Designing a minibinder against a TPM domain-containing protein

The target is a TPM domain-containing protein from an Omnitrophica bacterium, and the sequence used may be just one domain of it. The binding site is almost entirely helical and mixes hydrophobic side chains with many acidic and basic ones.

Target sequence: MKDLKHFFTTEDRTFILEAIREAERKTSAEIRVHLENKAGEDIARSASETFLKTGMRKTILRNGVLFFLAVEDRQFVVMGDDGIDSRVPDGFWDEVRDVVADHFRTGLIAMGLAEGIRLAGDQLAKHFPRRMGDVNELPDAISYGDE

Starting binder, 94 residues: GERERAAEAREYLFKLMLAHRAALEEEFGGRSPEDRELLEEAIRRYMREARALRRELGFGSDEVDLEAFREVVERIEEVFRRIRAELAERIRRQ

The two are predicted to dock like this:
Amino acid sequence: MKDLKHFFTTEDRTFILEAIREAERKTSAEIRVHLENKAGEDIARSASETFLKTGMRKTILRNGVLFFLAVEDRQFVVMGDDGIDSRVPDGFWDEVRDVVADHFRTGLIAMGLAEGIRLAGDQLAKHFPRRMGDVNELPDAISYGDE
Amino acid sequence: GERERAAEAREYLFKLMLAHRAALEEEFGGRSPEDRELLEEAIRRYMREARALRRELGFGSDEVDLEAFREVVERIEEVFRRIRAELAERIRRQ
Repeated sequence: MKDLKHFFTTEDRTFILEAIREAERKTSAEIRVHLENKAGEDIARSASETFLKTGMRKTILRNGVLFFLAVEDRQFVVMGDDGIDSRVPDGFWDEVRDVVADHFRTGLIAMGLAEGIRLAGDQLAKHFPRRMGDVNELPDAISYGDE
Repeated sequence: GERERAAEAREYLFKLMLAHRAALEEEFGGRSPEDRELLEEAIRRYMREARALRRELGFGSDEVDLEAFREVVERIEEVFRRIRAELAERIRRQ
């Protein structure tokens, strides 16, 4: 892939952005997608570094949620900032990861992400419902490692 | 080929489930907070049941049994109709 921002077609981006918008209407969590070419040796570490590098920890409620995709490896991690992950039960993200992985096996990357994001939004809304006056603080919904 | 047909079947199910979710929100959205809670509960239940049916098809396999696929589609549509009808009745009784 020469250019990560062209990995998704226009239709792909629509699936993902609509899923984020729908989820964020239900939860106070701020959901973002980040693309890299490769996961490196430890995808969880790469995702954590991306969290810092993209400024996702800057929200007042520490409520950022990152969907990190390594496109060449077809690997993915979902993680929340401290305001999310410290307040949810163990295994909270397991169903989300399974749904996304199922789609990735057939090459349906954007659809997998969109369904995973909607599921995350449904689950997050039970613990972190959207409230009147909540304001999104994070920038662009999708970010790229080659930028 | 068979891989392409499997992807098309999975794509169809994804779009069908998304359309059913959207239909519930369109028909029952914009109501009282109590009705909104019932709607969200119905959506979560629908998605859970539909995903379980999709898993019976062996989602992630390179090969799709067309008869099983058609049966899963029919069962998902039945789940949708049932949950929609139950939601409509619960909202009317409020």

All structures and effects on binding described here come from computation, with no experiment behind them. Each mutant changes one binder residue in the template, meaning the best design so far, and is compared with that template.

Mutant 1. F59→Q replaces a loop phenylalanine that has no consistent contact with the target. Predicted affinity is lower, and the binder cannot be placed with confidence. Target contacts do not explain this; the ring may help to support the binder's own loop.

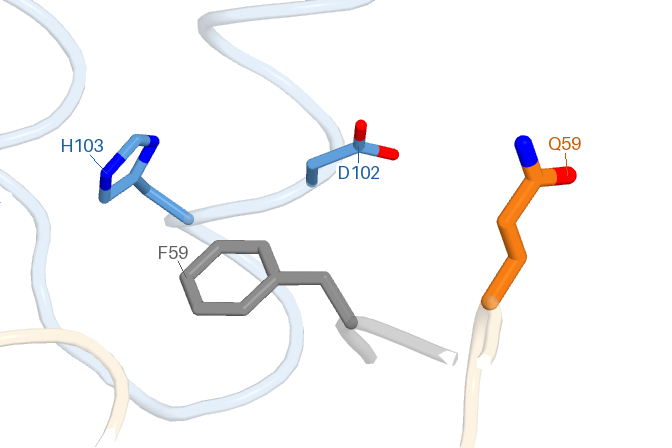
F59→Q overlaid on the template's pose near target D102 and H103, with the old side chain gray, the new one orange and target residues blue. Each close-up shows one of several predicted models, with close polar atoms joined by dashes; a bond that most other predictions lack is treated as absent in the text.

Mutant 2. R44→Y changes a helix 2 arginine that lies against target K126, although both are positive. Computed binding goes down, with no reliable docking arrangement. Removing a like charge is not enough, perhaps because a stiff ring cannot follow the path of a flexible arginine.

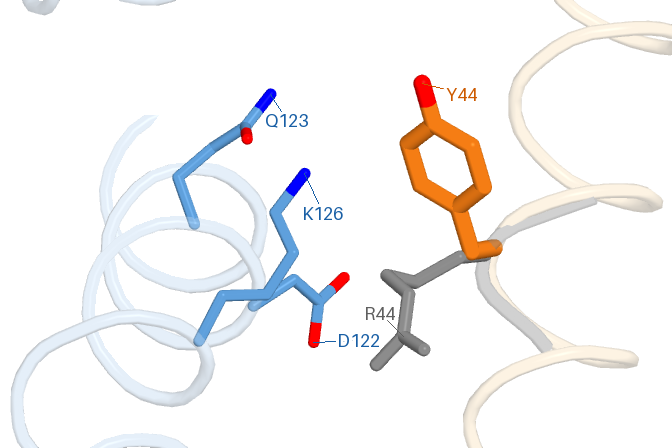
R44→Y overlaid on the template's pose, with target D122, Q123 and K126.

Mutant 3. R21→A shortens a helix 1 arginine that forms a salt bridge with target D122, rests against target R118 and lies near the positive target K26. The mutation is predicted to be damaging, and the complex becomes uncertain. Alanine can neither bridge nor reach as far, which probably outweighs any relief from repulsion.

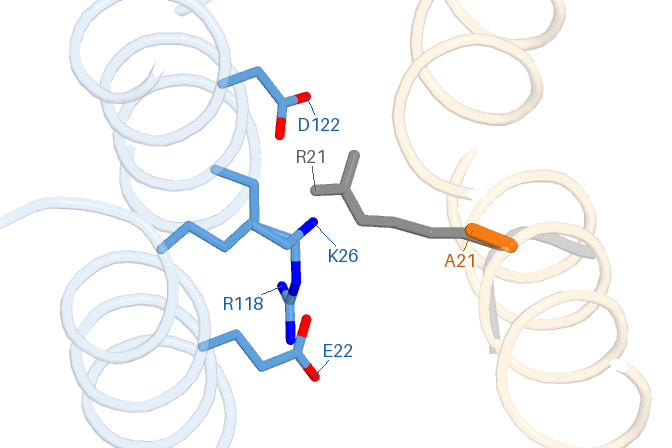
R21→A overlaid on the template's pose, with target E22, K26, R118 and D122.

Mutant 4. E11→N alters a helix 1 glutamate that leans on target M111. This is predicted to diminish binding, and no dependable pose emerges. Asparagine is shorter and may offer too little hydrocarbon to cover the methionine.

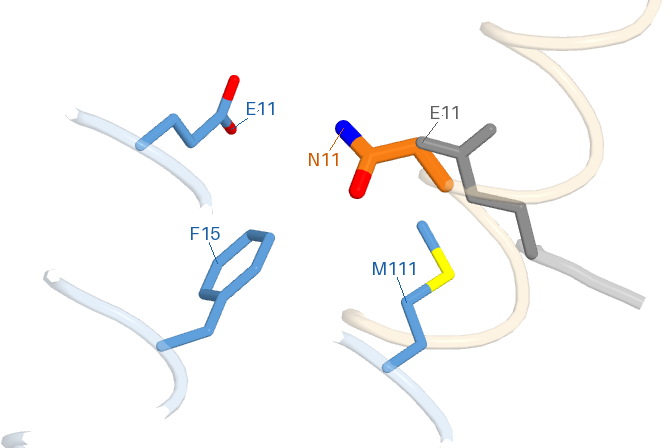
E11→N on the binder, with target E11, F15 and M111.

Mutant 5. R10→K exchanges basic residues in helix 1, where the arginine touches target T106 and L108. The change is predicted to be tolerated, with binding about the same. Lysine keeps those contacts and adds a salt bridge to target D102, plus hydrogen bonds to the D102 backbone and to T106. These bring no net gain, possibly because exposed polar groups already bond well with water. The template keeps R10.

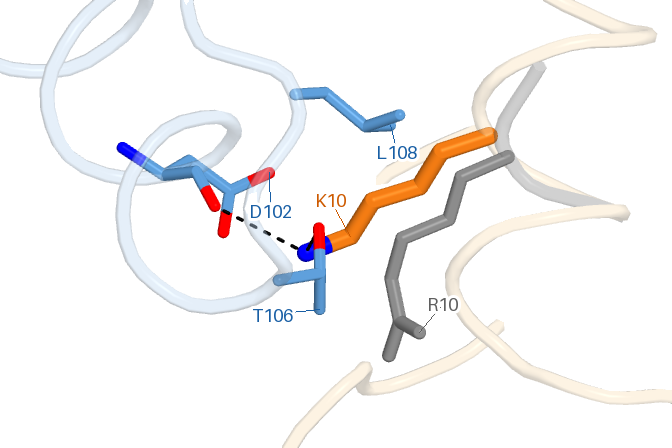
R10→K with target D102, T106 and L108.

Mutant 6. E40→I puts a branched hydrocarbon in place of a helix 2 glutamate that has no stable target contact in this template. Predicted affinity is lower, and the binder's position is left in doubt. No lost contact accounts for this, though a greasy side chain may be ill suited to polar surroundings.

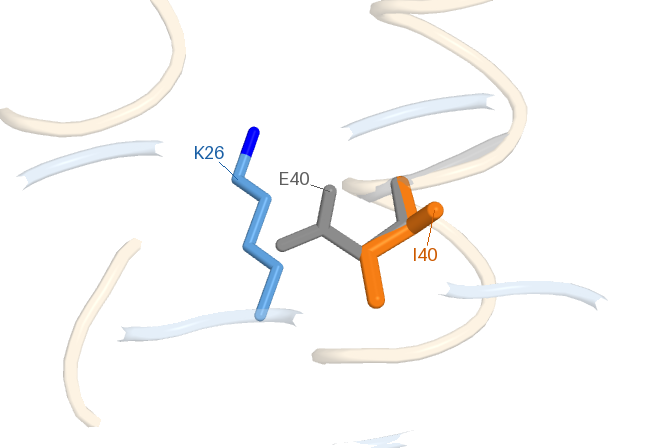
E40→I overlaid on the template's pose, with target K26.

Mutant 7. L18→Y enlarges a helix 1 leucine that sits against target R118. Computed binding goes down, and the model yields no trustworthy complex. Tyrosine can pair well with arginine, but here the space may fit only something as compact as leucine.

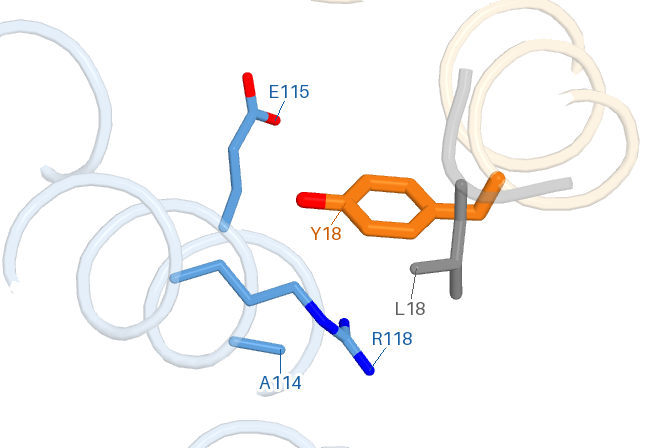
L18→Y with target A114, E115 and R118.

Mutant 8. F14→V removes a helix 1 ring nestled among target F15, M111, A114 and E115. The substitution is predicted to diminish binding and leaves the docking unresolved. Valine is hydrophobic but probably too small to fill this largely nonpolar patch.

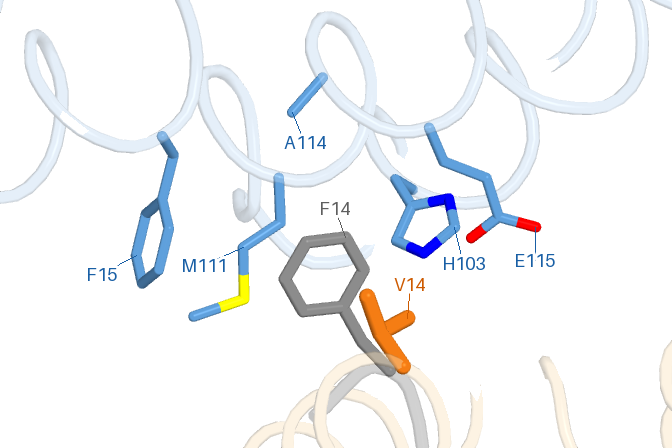
F14→V overlaid on the template's pose, with target F15, H103, M111, A114 and E115.

Mutant 9. F59→H tries a polar ring at the loop position, where phenylalanine makes no lasting target contact. Predicted affinity is lower, without a convincing pose. Together with glutamine, this suggests a need for hydrophobic bulk, although the interface contacts offer no explanation.

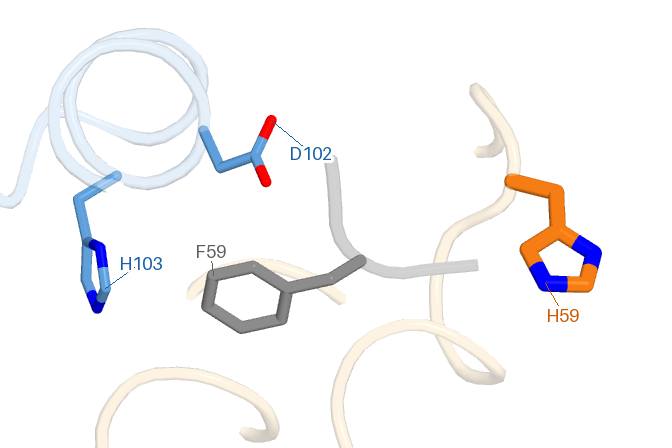
F59→H overlaid on the template's pose, with target D102 and H103.

Mutant 10. R21→K keeps the positive charge that pairs with target D122, on a side chain that also contacts target R118. It is predicted to be damaging, and the binder finds no well-defined placement. Since alanine also loses ground, arginine's reach and broad guanidinium group seem to matter beyond charge alone.

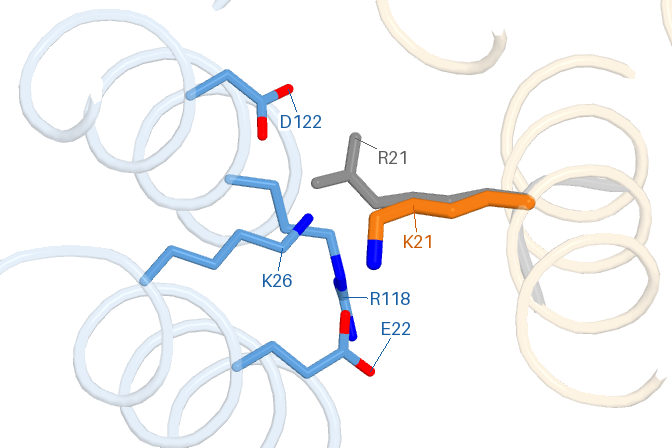
R21→K overlaid on the template's pose, with target E22, K26, R118 and D122.

Mutant 11. F14→H puts a smaller, polar ring where phenylalanine meets target F15, M111, A114 and E115. Computed binding goes down, and the pose is unreliable. Taken with valine, this implies that the patch needs both size and hydrophobicity.

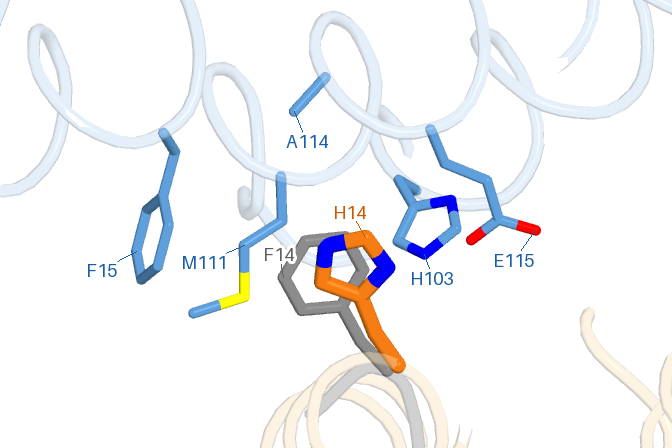
F14→H overlaid on the template's pose, with target F15, H103, M111, A114 and E115.

Mutant 12. K15→V replaces a helix 1 lysine that only grazes target E11, F15 and M111. The mutation is predicted to diminish binding, with no clear bound arrangement. Such light contacts explain little, but valine forms helices poorly and also removes a positive charge near the target's E11.

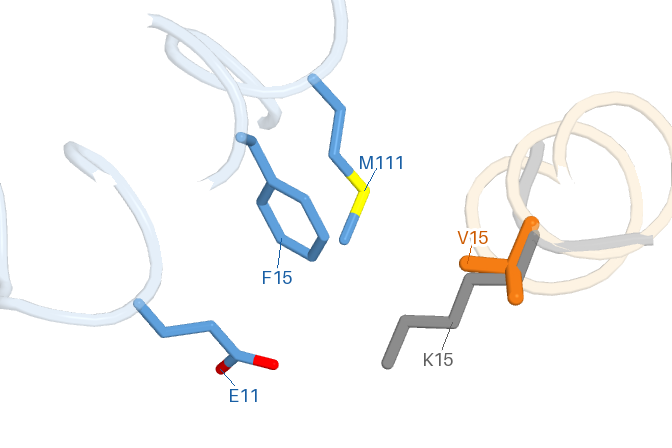
K15→V overlaid on the template's pose, with target E11, F15 and M111.

Mutant 13. R51→Y changes a helix 2 arginine that makes a salt bridge with target E95 and lies across target L119. Predicted affinity is lower, and the complex cannot be modelled with assurance. Tyrosine might cover the leucine, but it cannot supply the charge, which is the likely cost.

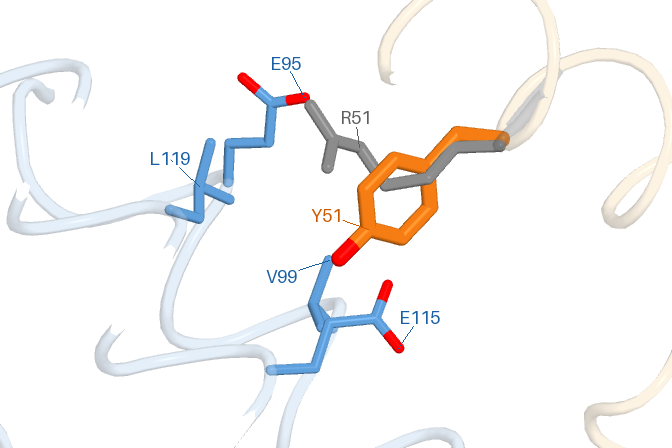
R51→Y overlaid on the template's pose, with target E95, V99, E115 and L119.

Mutant 14. E11→K reverses the charge of the binder glutamate resting on target M111. This is predicted to boost binding. Lysine contacts target L108 as well as M111, while binder R10 gains contact with target D102 and binder F14 with target H103. Unlike asparagine, lysine has a long, flexible hydrocarbon stem, which probably suits these nonpolar partners. This mutant becomes the template.

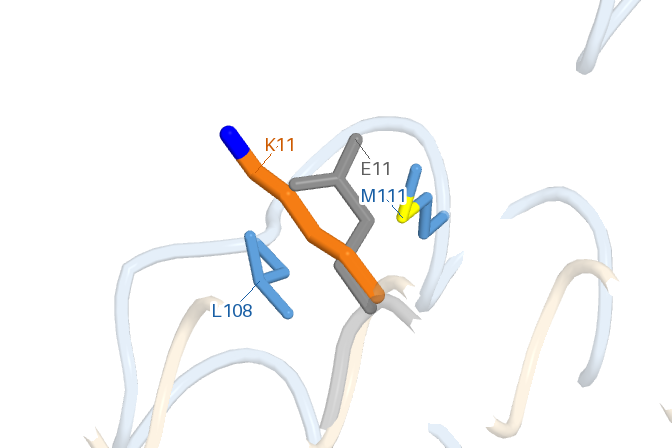
E11→K on the binder, with target L108 and M111.

Mutant 15. K11→Y places an aromatic ring where the new lysine touches target L108 and M111. Computed binding goes down sharply, and no credible pose remains. The position appears to prefer a long, slender side chain to either a short amide or a bulky ring. K11 stays.

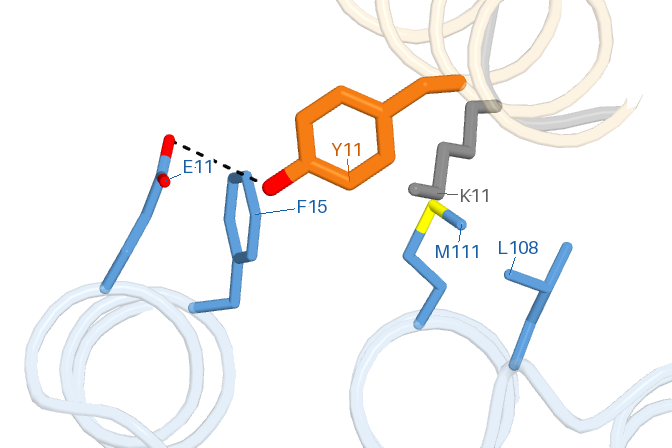
K11→Y with target E11, F15, L108 and M111.

Mutant 16. E40→N alters a glutamate that, in the present template, contacts target K26 and forms a salt bridge with it, while lying near the negative target D122. Predicted affinity is much higher. Asparagine only brushes K26, and binder K15 loses a salt bridge with target E11, but binder R21 now meets target E22 and forms a salt bridge there.

Removing the acid may relieve repulsion from D122 and free R21 to pair with E22. Isoleucine also removed the charge, though in the earlier template, so staying small and polar probably matters too. N40 joins K11 in the template.

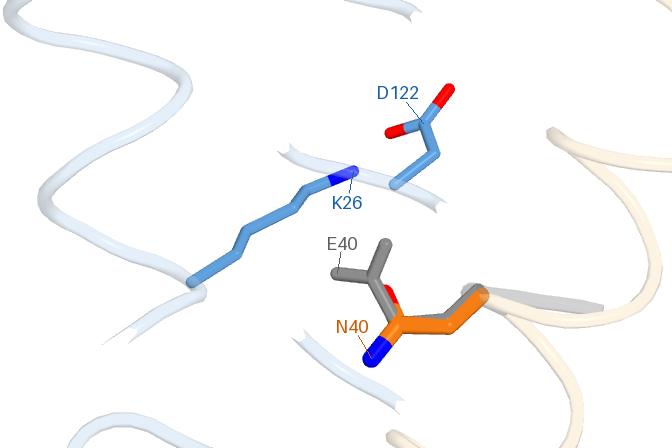
E40→N with target K26 and D122.

Mutant 17. E25→F replaces a helix 1 glutamate that forms a salt bridge with target K26 while sitting near the negative target E22. The mutation is predicted to be severely damaging. Phenylalanine makes only glancing contact with either residue. Binder K11 also loses touch with target L108, and binder R21 no longer rests against E22. The bridge to K26 seems to be worth more than the nearby repulsion costs, and E25 stays.

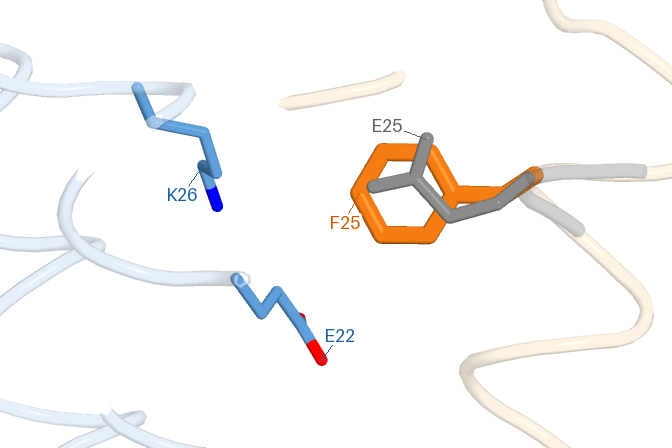
E25→F with target E22 and K26.

Mutant 18. Y12→A trims a helix 1 tyrosine with no persistent target contact. Computed binding goes down. Alanine makes no steady contact either. Binder K15 gains a salt bridge with target E11 and contact with target F15, while binder R21 stops resting against target R118. The effect looks indirect, perhaps a shift in how helix 1 sits, and Y12 is kept.

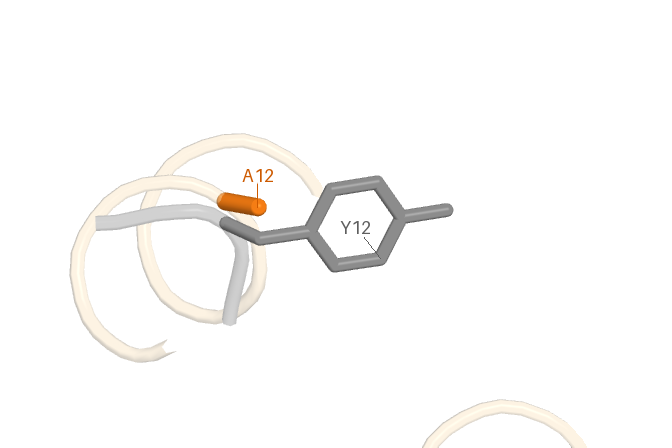
Y12→A, with no target residue close enough to be drawn.

The best design overall is mutant 16, which carries E11→K and E40→N. Its predicted affinity is much higher than that of the starting binder, and its interface is modelled with confidence.

Final binder: GERERAAEARKYLFKLMLAHRAALEEEFGGRSPEDRELLNEAIRRYMREARALRRELGFGSDEVDLEAFREVVERIEEVFRRIRAELAERIRRQ

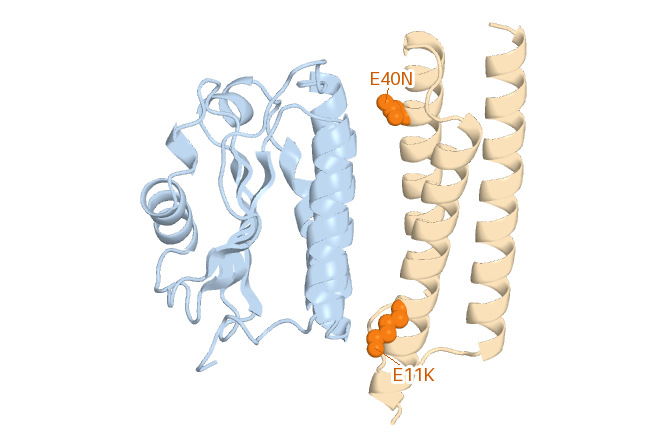
The whole final complex, with the target pale blue, the binder pale orange and the side chains that differ from the start shown as orange spheres.

For this target, the predictions favor a hydrophobic anchor flanked by long, charged side chains. On binder helix 1, F14 supplies a large nonpolar ring for target F15, H103, M111, A114 and E115, and the compact L18 meets target R118. Position 11 does best with a flexible lysine across target L108 and M111, while position 10 accepts arginine or lysine beside target T106 and L108. Position 21 calls for arginine to bridge target E22 and D122, and position 25 for an acid facing target K26.

On binder helix 2, the predictions favor a small, neutral, polar residue at position 40. In the final model, R44 lies against target D122 and K126, R51 covers target L119, and both R51 and the untested R54 form salt bridges with target E115.

The predictions argue against aromatic rings at binder positions 11, 18, 25, 44 and 51, a smaller or more polar residue at 14, and an acid or isoleucine at 40. They also favor keeping the binder's Y12, K15 and F59, since replacing them lowers computed binding even though they had little or no contact with the target.